User: The target is a phage protein from Pseudomonadota.

Target sequence: MNKKPPKSYMSEEEREKLRARGISQNNIYVFESRAADKANDDKTSWEWLAMAELPAPALLGLKKRCGAQFIRDMGFPTRRADAEYGQDWLDRDIIIASVPF

Starting antibody Fv: VH: EVQLVQSGAEVKKPGASVKVSCKASGYDFLGFNIHWVRQAPGQGLEWIGWIIPNDGDTTYRRKFQGRVTMTADTSTSTVYMELSSLRSEDTAVYYCARGNLLFGKLDYWGQGTLVTVSS VL: DVQVTQSPSSLSASVGDRVTITCRSSQSSFNFFGDDALSWYLHKPGKAPQLLIYEASTRASGVPDRFSGSGSGTDFTLTISSLQPEDFATYYCQQDYDNIYTFGQGTKVEIK

Computed backbone of the complex, before any changes:
Amino acid sequence: MNKKPPKSYMSEEEREKLRARGISQNNIYVFESRAADKANDDKTSWEWLAMAELPAPALLGLKKRCGAQFIRDMGFPTRRADAEYGQDWLDRDIIIASVPF
Amino acid sequence: EVQLVQSGAEVKKPGASVKVSCKASGYDFLGFNIHWVRQAPGQGLEWIGWIIPNDGDTTYRRKFQGRVTMTADTSTSTVYMELSSLRSEDTAVYYCARGNLLFGKLDYWGQGTLVTVSS
Amino acid sequence: DVQVTQSPSSLSASVGDRVTITCRSSQSSFNFFGDDALSWYLHKPGKAPQLLIYEASTRASGVPDRFSGSGSGTDFTLTISSLQPEDFATYYCQQDYDNIYTFGQGTKVEIK
Repeated sequence: MNKKPPKSYMSEEEREKLRARGISQNNIYVFESRAADKANDDKTSWEWLAMAELPAPALLGLKKRCGAQFIRDMGFPTRRADAEYGQDWLDRDIIIASVPF
Repeated sequence: EVQLVQSGAEVKKPGASVKVSCKASGYDFLGFNIHWVRQAPGQGLEWIGWIIPNDGDTTYRRKFQGRVTMTADTSTSTVYMELSSLRSEDTAVYYCARGNLLFGKLDYWGQGTLVTVSS
Repeated sequence: DVQVTQSPSSLSASVGDRVTITCRSSQSSFNFFGDDALSWYLHKPGKAPQLLIYEASTRASGVPDRFSGSGSGTDFTLTISSLQPEDFATYYCQQDYDNIYTFGQGTKVEIK
């Protein structure tokens, strides 16, 4: 699978400030997603978010809000959710007390 | 550019049903949801529910549960809202809107469809 | 159900005035990013609503700088720093709580 980095709406200087604050690469992808949304580039915003290895409950919440097919089509990393909920979690109704959003 | 184009105005009698369409263009339809919001004369905006077009999953406000059905045809990038057992208080302009649930916002709206329920 | 209450329900103002509208919800709610799931919309008769602010304080693309949002948790404010003729409209706040969207009752801003 060929994957090019999405268009960035953040300067290297802005990214370095985040790294200096101790922000992880996964969270920097999340900041890139927000910057793309602010620039009204929705596709790039989702592409940046899909680069992040999200916590299992967050990805489950995203499934609830956007659907399983969207998770597959965008190519979200599923390793953490697979470990938490099982490999077939996208095809099952997972019942939990709360999701982070 | 993102556009949501709705079907035309409807006049219905009490007890009938209405089906309003919302055709999306200018973005990847699969990957967003579509919300329906109405405004009755002299009233504020009232959220009805949303649909995830890719999976067909829906969430409706409790007040409309049992009377509203939302469906999607991904081949035509069109979402439908059907409201049954119409009453005079269902007279309103009905809007579809694109939802970005990550940010909690409705960023693009259809032009609105007037539904009039009168005997 | 979440209750969302705006204040005032209506107001009269002149061009150039500073206008402040408040929004109070019965529950706090946060979006995927951990920011407040609170948005503001402008609505004129015969037109579709227009998104102004999301995440309590982030201006949507193309929205003039005179519109600003503030607040957190359950208490939020929309400020129009210098009211313009095109700003006479009804304003709504909206919260996303547990996938249920709730609008405030609206604040009508009228010319004095």

All structures and binding changes here are computed predictions, unconfirmed by measurement. Numbering is sequential along each chain; H: and L: mark the antibody's heavy and light chains, and unprefixed residues are the target's.

What does H:W50I + H:K105Y do?

Advisor: The starting design has no reliable placement on the target, so the partners of H:Trp50 in CDR-H2 and H:Lys105 in CDR-H3 are unknown. The pair is predicted to diminish binding. This variant cannot be placed either, so contacts do not explain the loss. The start remains the running best.

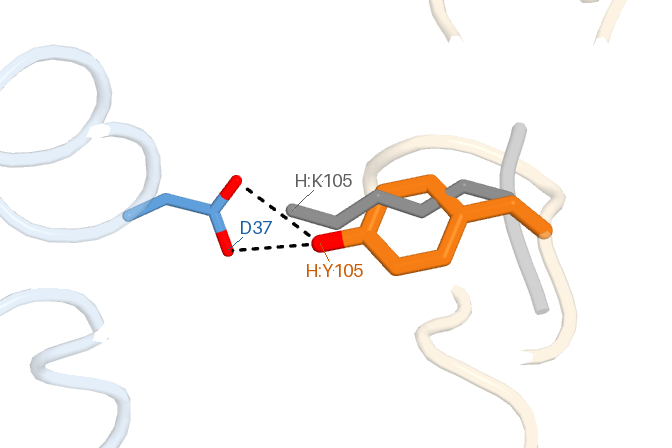
H:K105Y beside Asp37, with the old side chain gray, the new one orange and the target blue. Throughout, dashed lines are the polar contacts of just the one model drawn; some don't hold up in repeat predictions, and the text doesn't count them.

User: What about L:D98N?

Advisor: L:Asp98 sits in CDR-L3, its contacts likewise unknown. The swap is predicted to boost binding, and the variant becomes the running best. The complex now has a defined pose, yet L:Asn98 makes no consistent target contact. Removing a negative charge may help indirectly, through loop shape or electrostatics.

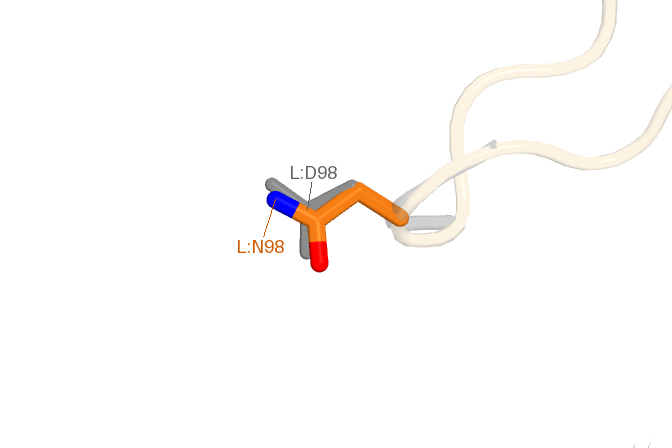
L:D98N, with the old binder laid onto the new pose and no target residue close enough to draw.

User: How does H:I52Y + L:F32V fare on that background?

Advisor: H:Ile52 in CDR-H2 rests against Arg65, while L:Phe32 in CDR-L1 nestles among Leu49, Leu54, Ala58 and Phe101. These swaps are predicted to diminish binding sharply and are dropped. No dependable pose remains. Valine is probably too short to fill that hydrophobic patch, though the bulkier tyrosine may share the blame.

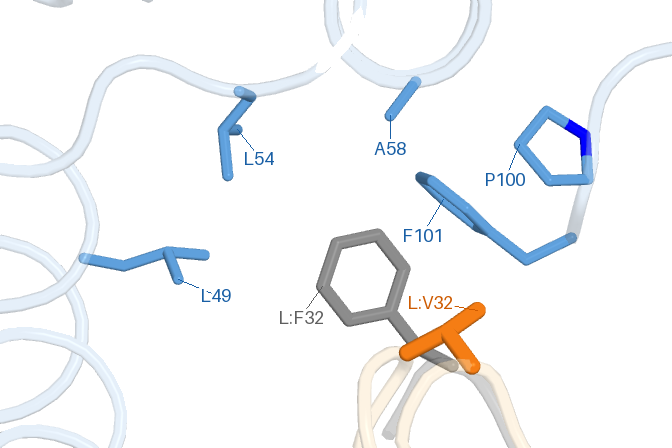
L:F32V laid onto the earlier pose, with Leu49, Leu54, Ala58 and Phe101.

User: And H:D55W + L:F33W?

Advisor: H:Asp55 in CDR-H2 has no regular partner, and L:Phe33 in CDR-L1 lies against Val30 and Arg34. Binding is predicted to diminish greatly, so the running best stands. The variant's placement is uncertain, but either large indole ring could be hard to accommodate.

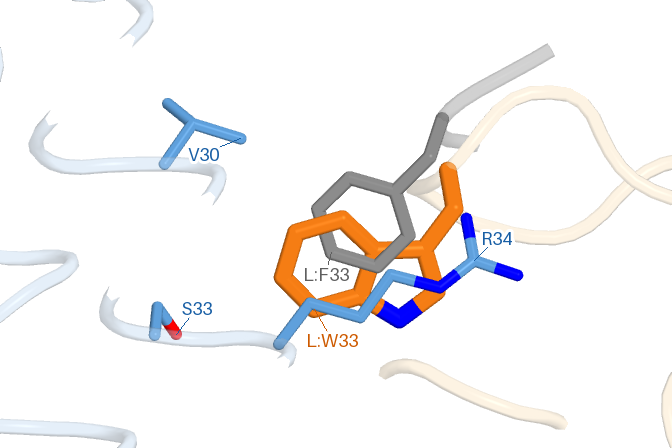
L:F33W near Val30, Ser33 and Arg34.

User: What happens with H:Y108R + L:S61R?

Advisor: H:Tyr108 in CDR-H3 hydrogen-bonds to Asn40, which L:Ser61 in CDR-L2 just grazes. The combination is predicted to diminish binding and is set aside. With no clear pose, the reason is tentative: it may sacrifice that hydrogen bond while crowding two positive charges together.

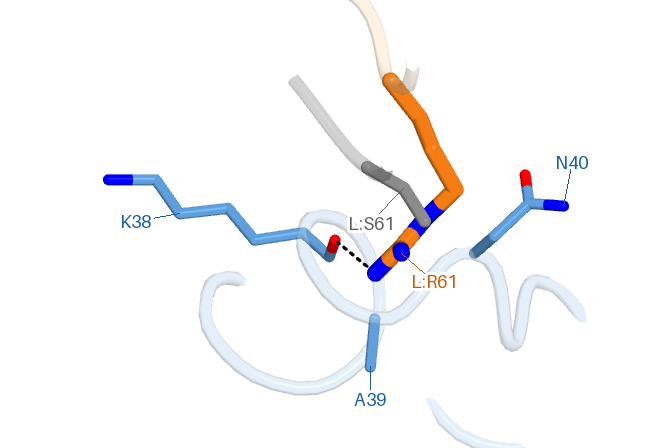
L:S61R near Lys38, Ala39 and Asn40.

User: What about H:L30D alone?

Advisor: H:Leu30 in CDR-H1 has no lasting contact with the target. Aspartate here is predicted to diminish binding, so leucine stays. The pose becomes uncertain, and no lost contact accounts for it, although a charge may be unwelcome near hydrophobic Phe70.

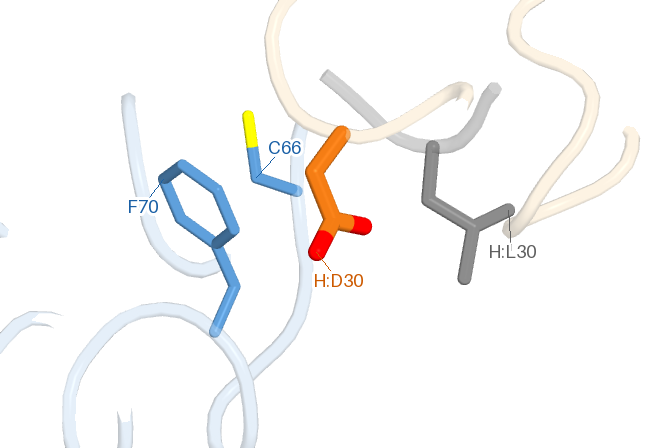
H:L30D laid onto the earlier pose, with Cys66 and Phe70.

User: And H:I52W?

Advisor: H:Ile52 leans on Arg65. Replacing it with tryptophan is predicted to diminish binding, and the running best is unchanged. New contacts cannot be assigned. Together with the earlier tyrosine variant, this suggests that the site suits a compact aliphatic side chain better than an aromatic ring.

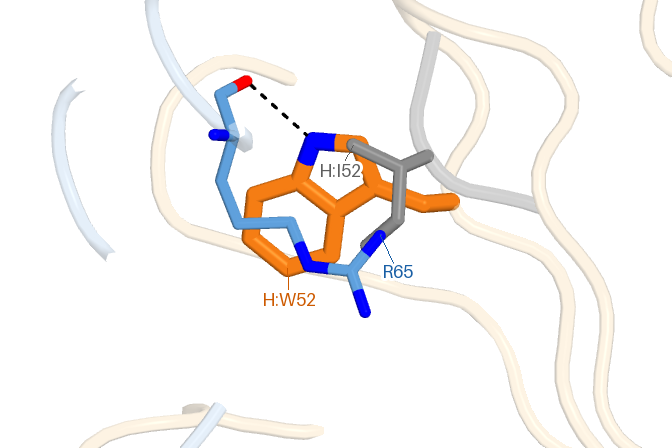
H:I52W beside Arg65.

User: What does L:F33D + L:Y54E do?

Advisor: L:Phe33 covers Val30 and Arg34, and the framework residue L:Tyr54 hydrogen-bonds to Asp37. The pair is predicted to diminish binding severely and is discarded. No convincing pose emerges. Aspartate offers Val30 little nonpolar surface, and glutamate might repel Asp37, but their effects cannot be separated.

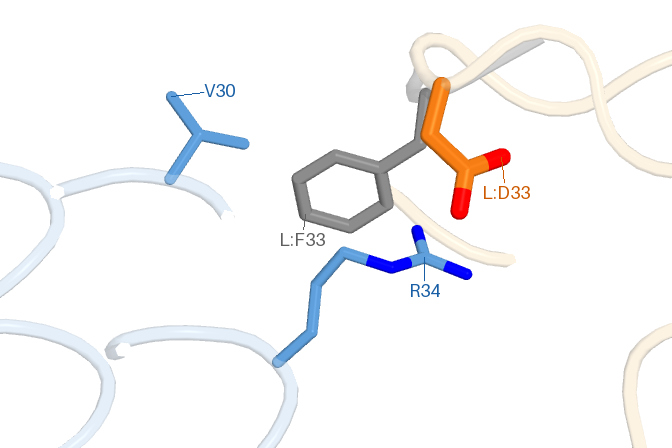
L:F33D laid onto the earlier pose, with Val30 and Arg34.

User: How about H:F32H + H:L101P?

Advisor: H:Phe32 in CDR-H1 contacts Asp42, and H:Leu101 in CDR-H3 contacts Arg65. Together the swaps are predicted to boost binding greatly, and both join L:D98N in the running best.

H:His32 keeps Asp42 and adds Trp46. H:Pro101 sits against Arg65 and Cys66, with a hydrogen bond from its backbone to Arg65. Elsewhere, H:Leu30 reaches Asp73 and Met74, and H:Ile52 reaches Gly67. A polar ring may suit an acidic neighbor better, and proline may steady the loop by restricting its backbone, but neither swap can be credited alone.

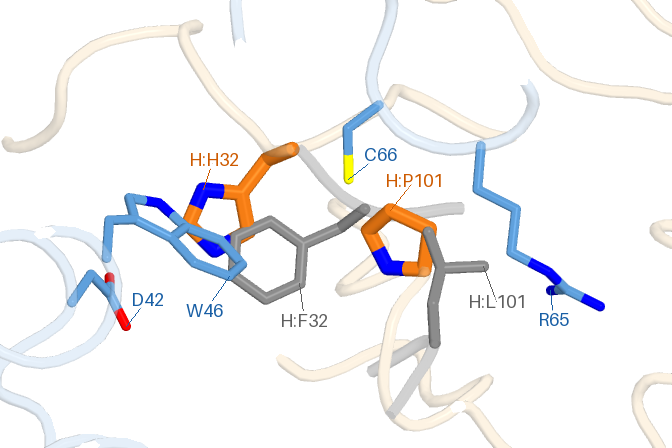
H:L101P and H:F32H with Asp42, Trp46, Arg65 and Cys66.

User: From there, what does H:P101L + L:F33N do?

Advisor: H:Pro101 engages Arg65 and Cys66, while L:Phe33 still meets Val30 and Arg34. This variant is predicted to diminish binding steeply and is not kept. It has no trustworthy pose. A looser CDR-H3, weaker hydrophobic contact at Val30, or both could be responsible.

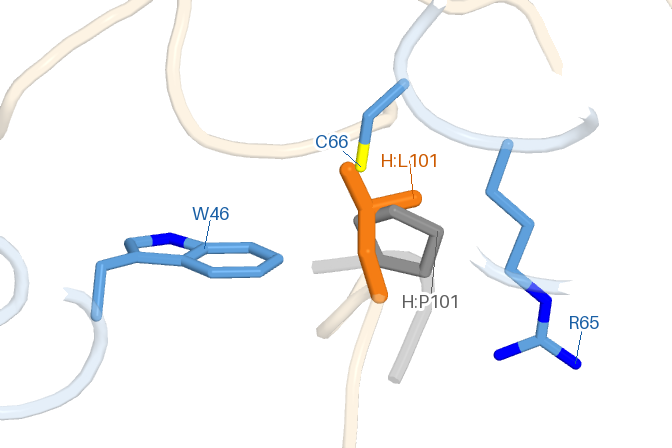
H:P101L near Trp46, Arg65 and Cys66.

User: And L:S61T?

Advisor: L:Ser61 only brushes Asn40. The swap is predicted to leave binding essentially unchanged, so serine is retained. Threonine fits more closely against Asn40, but its extra methyl group apparently adds little.

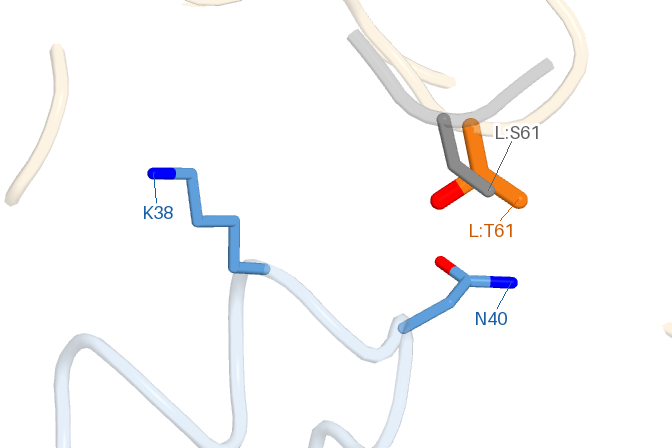
L:S61T beside Lys38 and Asn40.

User: What about H:L102Y + L:S61D?

Advisor: H:Leu102 in CDR-H3 tucks against Trp46, Leu62 and Phe101, and L:Ser61 skims Asn40. Predicted binding is much diminished, and neither swap carries forward.

H:Tyr102 keeps Trp46 and Leu62 but trades Phe101 for Leu49, while L:Asp61 scarcely reaches Asn40. The pose shifts, separating H:Leu30 from Asp73, H:Asn100 from Trp46 and L:Phe32 from Leu54. The larger, more polar tyrosine may displace the antibody, though the added charge could also contribute.

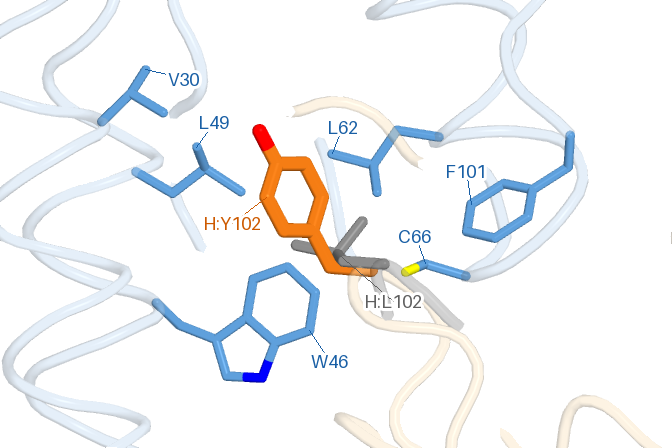
H:L102Y among Trp46, Leu49, Leu62 and Phe101.

User: How does H:D55K + L:N99G fare?

Advisor: In the running best, H:Asp55 touches Gly67 and hydrogen-bonds to the Ala68 backbone. L:Asn99 in CDR-L3 lies against Arg65 and hydrogen-bonds to it. The swaps are predicted to boost binding strongly, making this variant the running best.

H:Lys55 rests on Gln69, close to the similarly charged Arg72, and L:Gly99 hardly touches Arg65. Those local changes do not explain a gain. However, H:Leu30 moves from Asp73 and Met74 to Lys43 and Trp46, and H:Leu102 gains Leu49, while H:Asn100 loses Trp46. Better hydrophobic seating may outweigh the lost hydrogen bonds, with either swap potentially responsible.

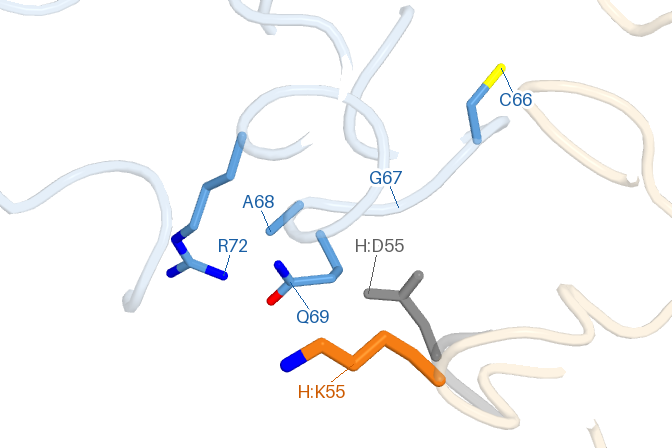
H:D55K with Gly67, Ala68, Gln69 and Arg72.

User: What happens with H:G31E + H:F103M?

Advisor: H:Gly31 in CDR-H1 lightly touches Trp46, Cys66 and Phe70, and H:Phe103 in CDR-H3 lies against Asp37. The pair is predicted to diminish binding markedly and is dropped.

H:Glu31 presses on Trp46, and H:Met103 retains Asp37. Hydrogen bonds appear from H:His32 to Asp42 and from H:Asn33 to the Arg65 backbone, and H:Pro101 meets Trp46. Yet H:Leu30 loses Lys43, Trp46 and Phe70. Glutamate may pry that leucine away, although a cost from methionine cannot be excluded.

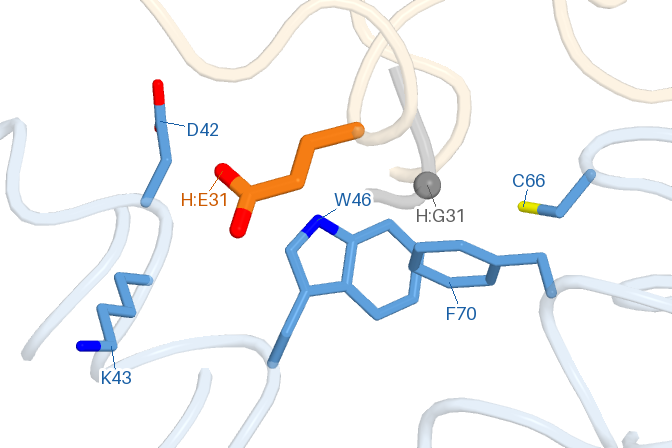
H:G31E near Asp42, Lys43, Trp46, Cys66 and Phe70.

User: And H:W50Y + H:P101L?

Advisor: H:Trp50 makes glancing contact with Lys64 and Arg65, and H:Pro101 rests on Arg65. Binding is predicted to diminish sharply, so the running best holds. The complex cannot be modelled reliably. Both variants that restore H:Leu101 fare poorly, which suggests proline matters, but each carries a second swap.

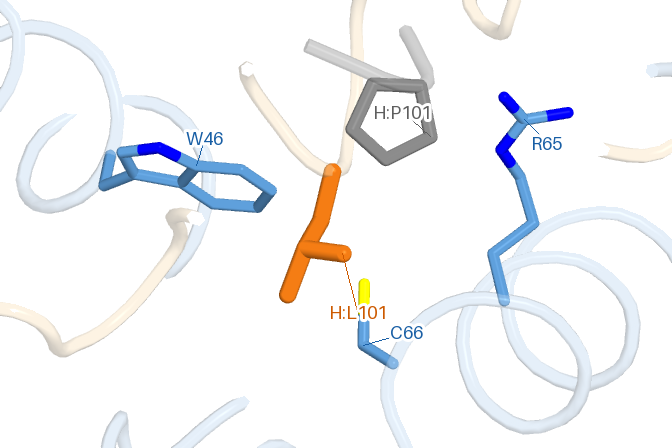
H:P101L with Trp46, Arg65 and Cys66.

User: What does H:G31V do?

Advisor: H:Gly31 lies just within reach of Trp46, Cys66 and Phe70. Valine is predicted to diminish binding greatly, and glycine stays. H:Val31 contacts Trp46 and Phe70, and H:Pro101 gains Trp46, but H:Leu30 again loses Lys43, Trp46 and Phe70. Since charged and nonpolar replacements show the same pattern, glycine's small size or backbone freedom probably lets its neighbor settle onto the target.

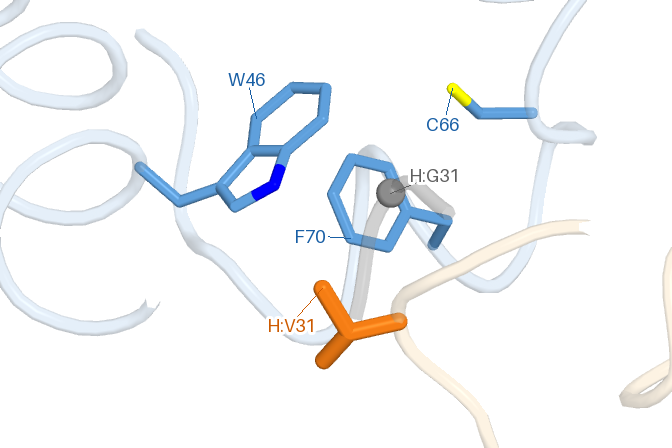
H:G31V beside Trp46, Cys66 and Phe70.

User: Which design is best overall?

Advisor: It carries H:F32H + H:D55K + H:L101P + L:D98N + L:N99G. Together these are predicted to boost binding greatly over the start, and the interface is modelled with confidence.

Its sequence: VH: EVQLVQSGAEVKKPGASVKVSCKASGYDFLGHNIHWVRQAPGQGLEWIGWIIPNKGDTTYRRKFQGRVTMTADTSTSTVYMELSSLRSEDTAVYYCARGNPLFGKLDYWGQGTLVTVSS VL: DVQVTQSPSSLSASVGDRVTITCRSSQSSFNFFGDDALSWYLHKPGKAPQLLIYEASTRASGVPDRFSGSGSGTDFTLTISSLQPEDFATYYCQQDYNGIYTFGQGTKVEIK

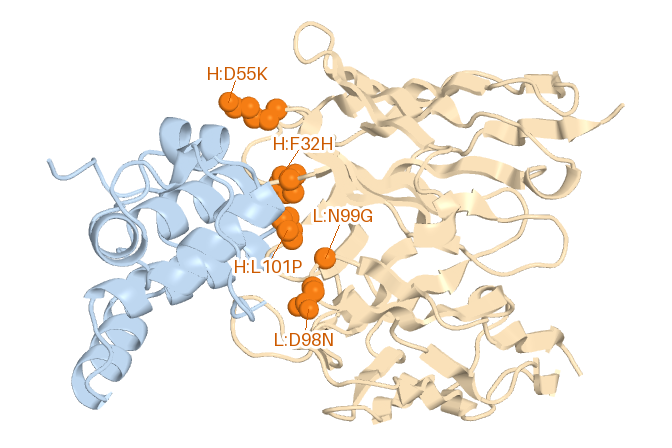
The final complex, with the target pale blue, the binder pale orange and side chains that differ from the start as orange spheres.

User: What does this target want from a binder?

Advisor: The predictions favor well-fitted hydrophobic contacts. Aromatic L:Phe32 covers Leu49, Leu54 and Phe101, and L:Phe33 covers Val30 and Arg34. Aliphatic H:Leu30 and H:Leu102 gather around Trp46, while compact H:Ile52 lies along Arg65, Cys66 and Gly67.

Polar partners complete the modelled interface. Salt bridges join H:Arg98 to Asp42, H:Lys105 to Asp37, L:Asp35 and L:Glu55 to Arg34, and L:Asp96 to Arg65. H:Tyr108 and L:Tyr54 hydrogen-bond to Asn40 and Asp37, respectively. No variant isolates these polar contributions.

In the loops, the predictions favor tiny H:Gly31 and neutral L:Asn98. They also favor H:His32 with H:Pro101, and H:Lys55 with L:Gly99, each supported as a pair. They disfavor a negative charge at H:30, a side chain at H:31 and large rings at H:52. Paired swaps also caution against replacing either CDR-L1 phenylalanine or enlarging H:Leu102. Added contacts appear to be a poor trade when they unseat a neighboring hydrophobic residue.